Researcher: Which surface of the target, a DUF3303 domain-containing protein from a Thermoprotei archaeon, does this nanobody cover?

The target is: MLFVSIFRYPPENRDKLVERFRSYRRPEGVKVLGRYTLLGRHTIITIFDVEDVNALKKIVHHFSDLGTYEIYPAVPTEEAYEKIW

The starting binder is: QVQLVESGGGLVQAGGSLRLSCAASERIVDDYTMGWFRQAPGKEREFVAAIGPITGSTDYADSVKGRFTISRDNNKNTISLQMNSLKPEDTAVYYCAASDFVPDLRKAEYWSHWGQGTQVTVSS

Co-folded model of the target and the binder:
Amino acid sequence: MLFVSIFRYPPENRDKLVERFRSYRRPEGVKVLGRYTLLGRHTIITIFDVEDVNALKKIVHHFSDLGTYEIYPAVPTEEAYEKIW
Amino acid sequence: QVQLVESGGGLVQAGGSLRLSCAASERIVDDYTMGWFRQAPGKEREFVAAIGPITGSTDYADSVKGRFTISRDNNKNTISLQMNSLKPEDTAVYYCAASDFVPDLRKAEYWSHWGQGTQVTVSS
């Protein structure tokens, strides 16, 4: 199941965020299909493929004191318009 | 759990070559940062090489640039370290490492998963 994650953090938290990765372990059943930093926006976009949505709770809990998440379910575009013709 | 298993270590003459391999228990080689560290007796683990997720960008310690090559095989879920022009100073235990994200490749404390190590001994 695909999710698009948008994590926004205030500039003063950048170094804290980098340091927080020392204790971060990716939850089981999570694949990262892409992870991008929007330069100048203090924003990380991640595309997750997740077996259990509860794994996303662990990720959010680990970082959410440093910024805010928006998380959206997603499908491949060709699957989104599948059939109904 | 991620498990990493190194192989290919051994004894080799100075100027020789070895190829190390690291197998991962889960499909992580394509979306984790993967790397090699080494530890000589009485020294701290030192960074050798890393390969980034997805695009496969590489980085090397200055002491091994031009002699060592890190590569990945996503189908086999392995990384390798080709070590050429070996010197006695390359004698160490070599560790495979993996992490989801590594802010500073040179700092071992940022790497979350480690193999057991494989001994490389370079004789003169």

Modeller: An arginine-rich patch spanning a helix (V18, F21, R22), a loop (Y24 to E28) and a strand (K31 to R35). Numbering is sequential along each chain, not by an antibody scheme. All structures and binding effects here are computed, not measured. Each candidate is compared with the template, the best design so far.

Researcher: Binder T33 in CDR1 has no steady contact, and S112 in CDR3 rests against target R25. What does T33→S + S112→N do to binding?

Modeller: Predicted binding strengthens, so this becomes the template. S33 stays uninvolved, while N112 hydrogen-bonds to target R25 and the Y24 backbone. Its amide plausibly suits that loop's exposed polar groups, though neither replacement is isolated.

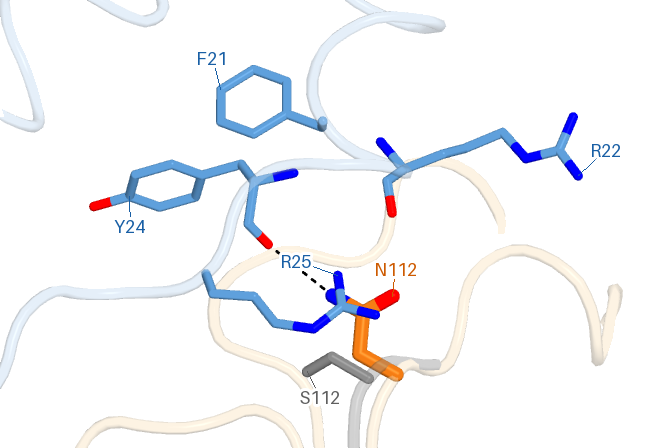
S112→N near target F21, R22, Y24 and R25, with the old side chain gray, the new one orange and target residues blue. These views use one predicted model apiece and draw its polar contacts as dashes; some don't hold up in repeat predictions, and the text doesn't count them.

Researcher: Binder D100 in CDR3 lies against target Y24 and R26, salt-bridges R26 and R35, and makes a backbone hydrogen bond to R35. N112 holds the target loop. Does binding drop with D100→E + N112→S?

Modeller: Yes, sharply in the prediction. No reliable bound arrangement emerges. Serine served at 112 originally, so suspicion falls on the longer glutamate.

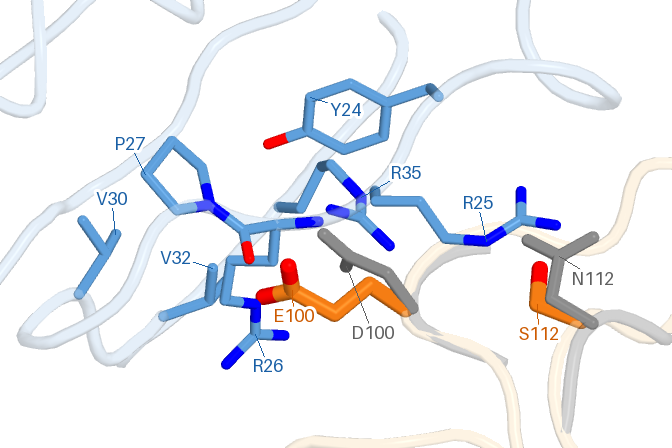
D100→E + N112→S, overlaid on the template's pose, near target Y24, R25, R26 and R35.

Researcher: In CDR3, F101 touches target F21 and R35, and P103 touches V18. Does F101→L + P103→I make a weaker binder?

Modeller: Yes, a much weaker one is predicted, with no dependable placement. The aromatic ring or proline's rigidity may be needed against the helix.

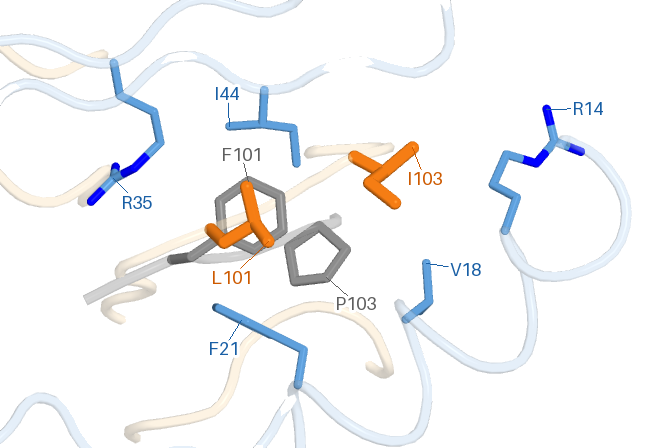
F101→L + P103→I near target V18, F21 and R35.

Researcher: With D100 bridging the target arginines and N112 bonded to the loop, what follows from D100→E + N112→T?

Modeller: Predicted binding falls steeply, and the pose is uncertain. Threonine is shorter-reaching than asparagine, but glutamate is again a suspect.

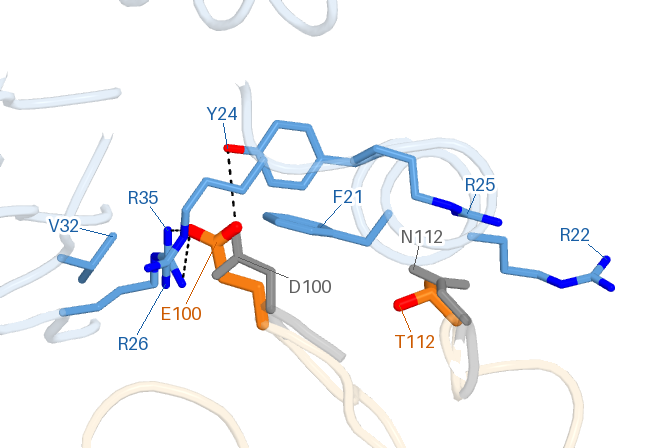
D100→E + N112→T near target Y24, R25, R26 and R35.

Researcher: From those same contacts, does binding go down with D100→E + N112→D?

Modeller: Yes, far down in the model, again without a trustworthy pose. Negative charge alone apparently cannot satisfy this basic patch.

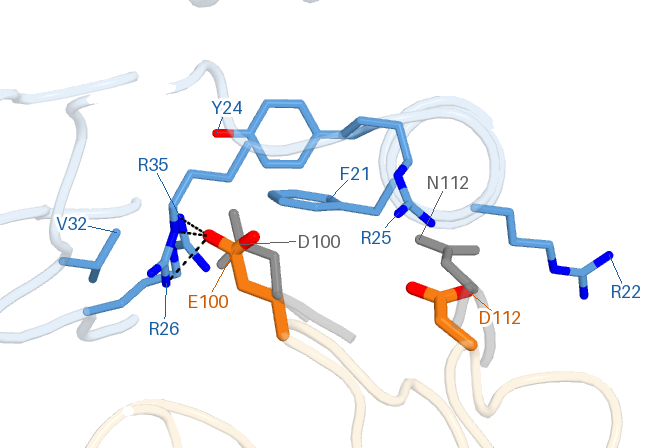
D100→E + N112→D near target Y24, R25, R26 and R35.

Researcher: Y32 in the binder's CDR1 leans on target R26, while G52 in CDR2 has no regular partner. Is Y32→M + G52→R weaker?

Modeller: No, it is predicted stronger and becomes the template. M32 still meets R26, and R52 finds no steady partner. Binder D31 gains contact with target V32, and F101 with V18, while binder I54 loosens from L33. Flexible methionine may let the loops settle, but the cause is unclear.

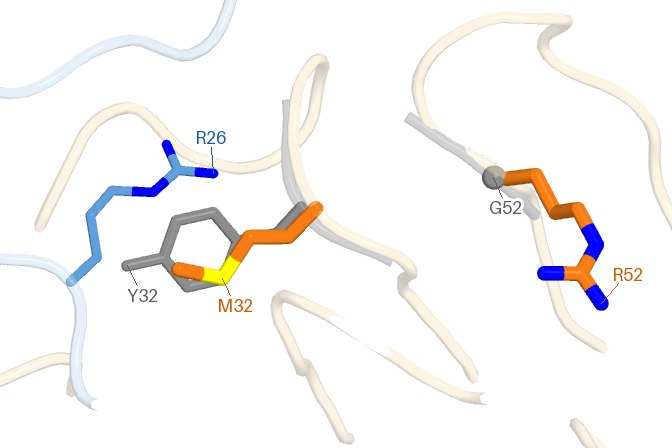
Y32→M + G52→R, shown with target R26.

Researcher: D100 still engages target R26 and R35, and W111 in CDR3 has no lasting contact. How does D100→E + W111→Y affect binding?

Modeller: It becomes much weaker in the prediction. E100 keeps the salt bridges but loses the backbone hydrogen bond to R35, and binder R27 loses its bond to target K31. The extra methylene probably displaces the binder, although Y111, still uninvolved, could contribute.

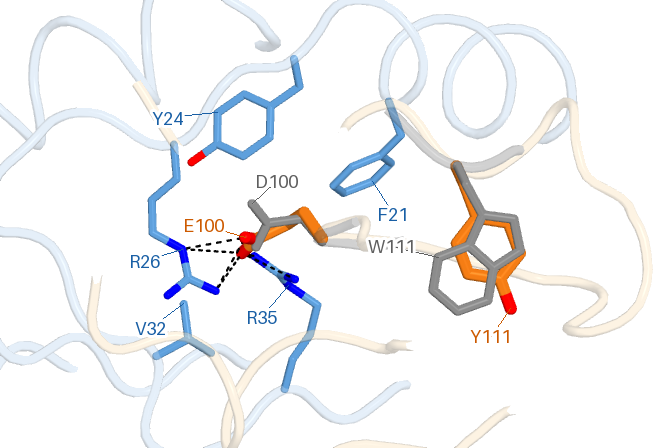
D100→E + W111→Y near target Y24, R26 and R35.

Researcher: Given D100's salt bridges and P103's contact with target V18, does binding decline with D100→W + P103→H?

Modeller: Yes, the predicted decline is large, leaving no credible pose. Tryptophan adds bulk and removes the charge, while histidine may loosen CDR3.

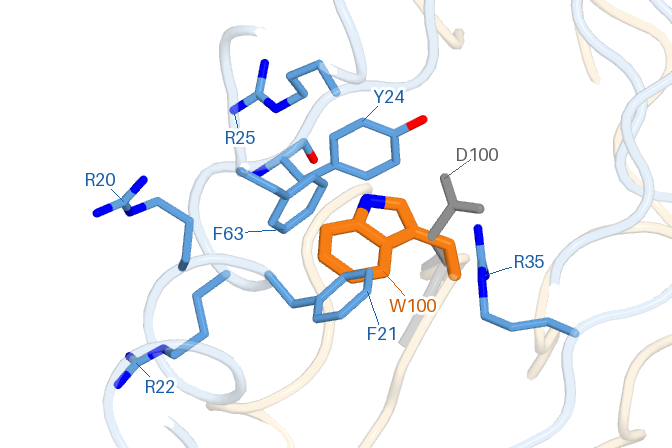
D100→W, overlaid on the template's pose, near target F21, Y24 and R35.

Researcher: I54 in CDR2 only grazes target L33, as H113 in CDR3 does R25. Does I54→L + H113→T weaken the binder?

Modeller: No, predicted binding is about unchanged, and the template stays. L54 reaches target Y36, while T113 remains marginal. Exchanging similar aliphatic side chains seems to matter little.

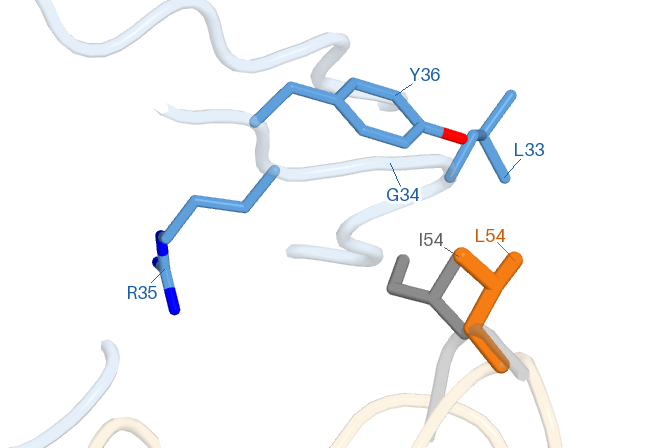
I54→L near target L33, G34, R35 and Y36.

Researcher: With I54 skimming target L33 and D100 paired with the arginines, what is the effect of I54→N + D100→F?

Modeller: Expected binding is far weaker, with no convincing placement. Phenylalanine cannot form salt bridges, and asparagine offers the strand less nonpolar surface. Either could hurt.

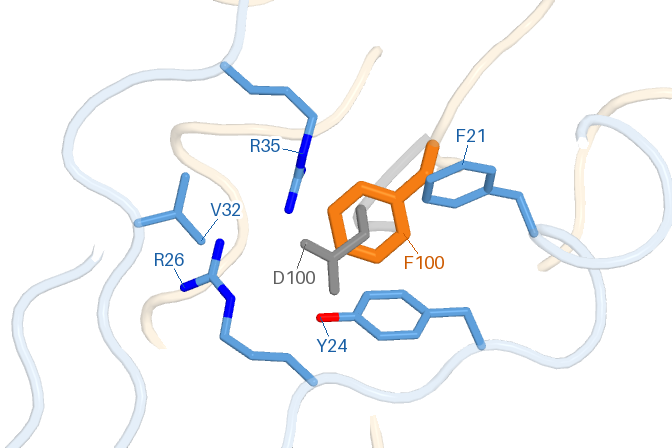
D100→F near target Y24, R26 and R35.

Researcher: I54 brushes target L33, and E109 in CDR3 brushes R22. Does binding fall with I54→F + E109→Q?

Modeller: No, it is predicted to rise, giving a new template. F54 covers target V32, L33 and G34, Q109 makes a backbone hydrogen bond to R22, and N112 also meets R22. Glycine's lack of a side chain plausibly leaves room for the ring, though both replacements may help.

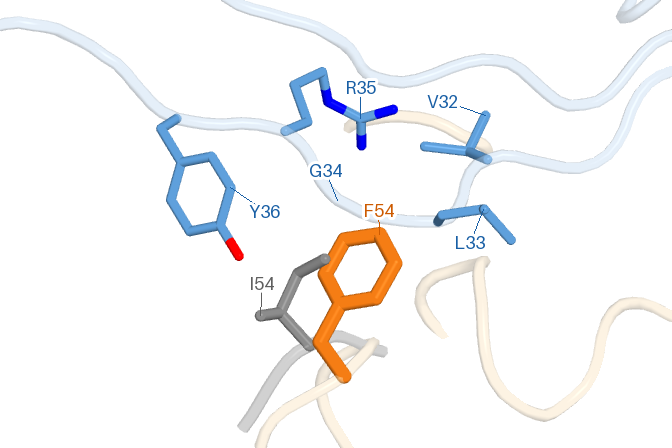
I54→F near target V32, L33 and G34.

Researcher: F54 lies on that strand, and D100 now salt-bridges target R26 while keeping its backbone bond to R35. Is F54→K + D100→A a weaker binder?

Modeller: Yes, far weaker by prediction, and its position is unresolved. Losing an acid and adding a lysine probably both work against a positive surface.

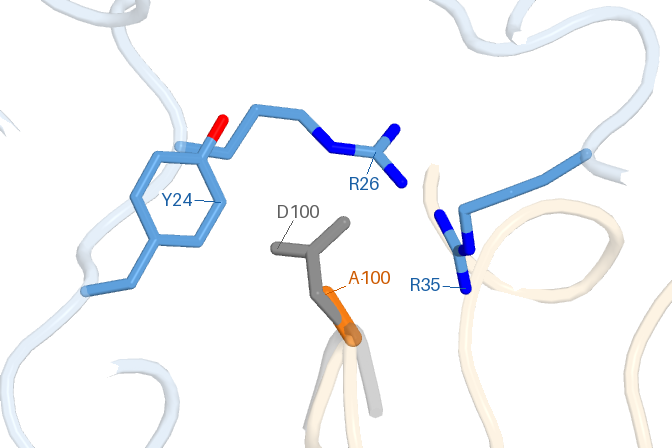
D100→A, overlaid on the template's pose, near target Y24, R26 and R35.

Researcher: Besides F54 on the strand, N112 bonds to the target's F21 and Y24 backbone and touches R22 and R25. What does F54→N + N112→Q do?

Modeller: Modelled binding weakens greatly. Q112 keeps those hydrogen bonds but no longer nestles against the arginines. N54 loses steady contact, and binder D31 leaves target V32. The uncovered strand is a likely cause, though not isolated.

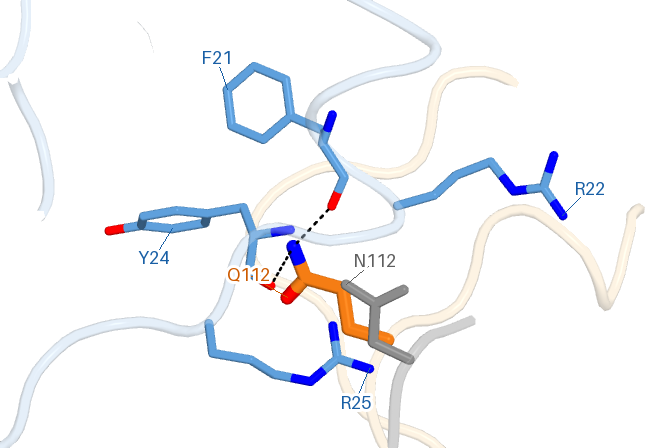
N112→Q near target F21, R22, Y24 and R25.

Researcher: Binder M32 rests on target R26, and Y110 in CDR3 on R22. Does binding decrease with M32→Q + Y110→Q?

Modeller: Yes, heavily in the prediction. Q32 hardly reaches R26, Q110 disengages, and N112 loses its bond to target F21 and its contact with R22. Neutral amides may cover arginine's hydrocarbon stem poorly.

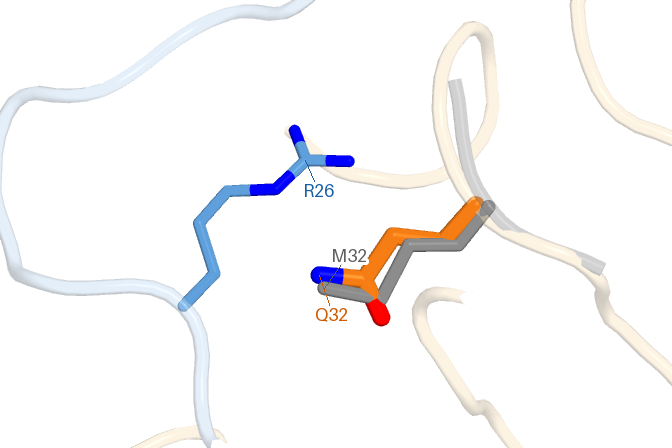
M32→Q beside target R26.

Researcher: Y110 lies against target R22, with H113 just reaching R25. Does Y110→D + H113→Q weaken binding?

Modeller: No, it is predicted to stay about level, so the template stands. D110 salt-bridges R22, and Q113 settles against R25. Charge pairing may compensate for the lost ring.

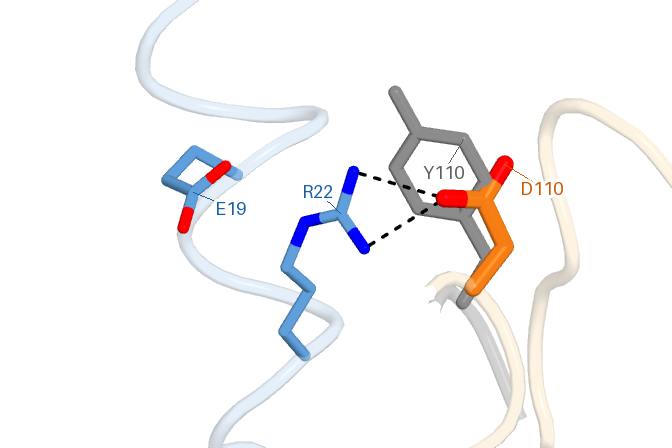
Y110→D near target E19 and R22.

Researcher: F101 contacts target V18 and F21, and P103 contacts V18. What consequence does F101→V + P103→L have?

Modeller: Predicted binding is much weaker. V101 touches F21 and R35 but loses V18, which L103 still meets. Hydrophobicity alone seems insufficient, so shape or loop rigidity probably matters.

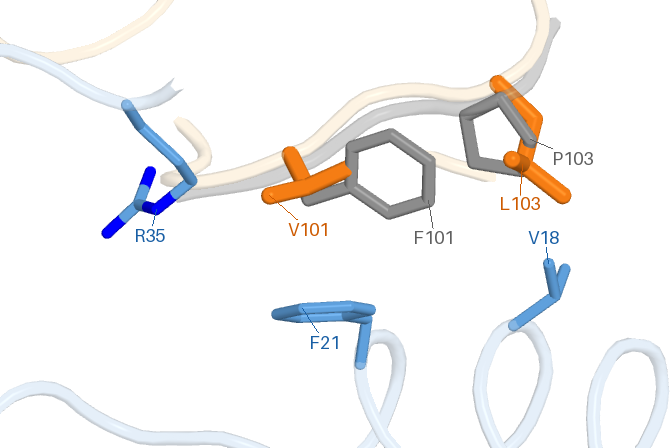
F101→V + P103→L near target V18, F21 and R35.

Researcher: Which design is best overall?

Modeller: The one carrying Y32→M + T33→S + G52→R + I54→F + E109→Q + S112→N. It is predicted to bind far better than the start, with moderate confidence in the interface.

Its sequence is: QVQLVESGGGLVQAGGSLRLSCAASERIVDDMSMGWFRQAPGKEREFVAAIRPFTGSTDYADSVKGRFTISRDNNKNTISLQMNSLKPEDTAVYYCAASDFVPDLRKAQYWNHWGQGTQVTVSS

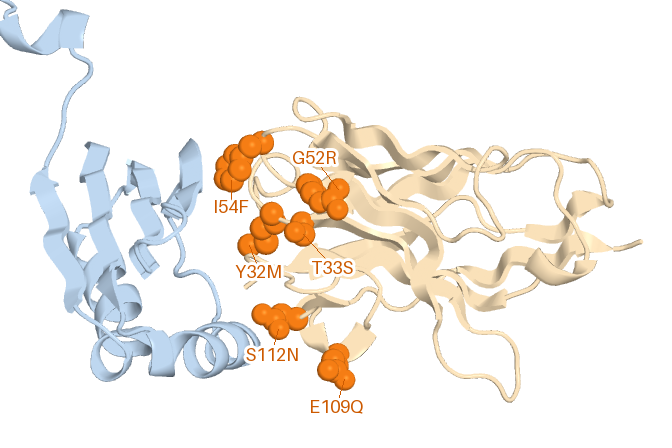
The final complex, with the target pale blue, the binder pale orange and side chains differing from the start as orange spheres.

Researcher: What does this target want from a binder?

Modeller: The predictions favor a short acid, D100, by target R26 and R35, with binder D30 and D31 pairing with target K31. They favor F101 and P103 against the helix, an aromatic at 54 over the strand, and methionine at 32 against target R26. At 112, asparagine's amide suits the exposed backbone. Target R22 accepts a backbone bond from Q109 and either a ring or an acid at 110.

They argue against replacing D100, even with glutamate, against polar residues at 54, against replacing F101 and P103 together with aliphatic residues, and against glutamine at both 32 and 110. Because replacements come in pairs, each single-position preference remains an inference.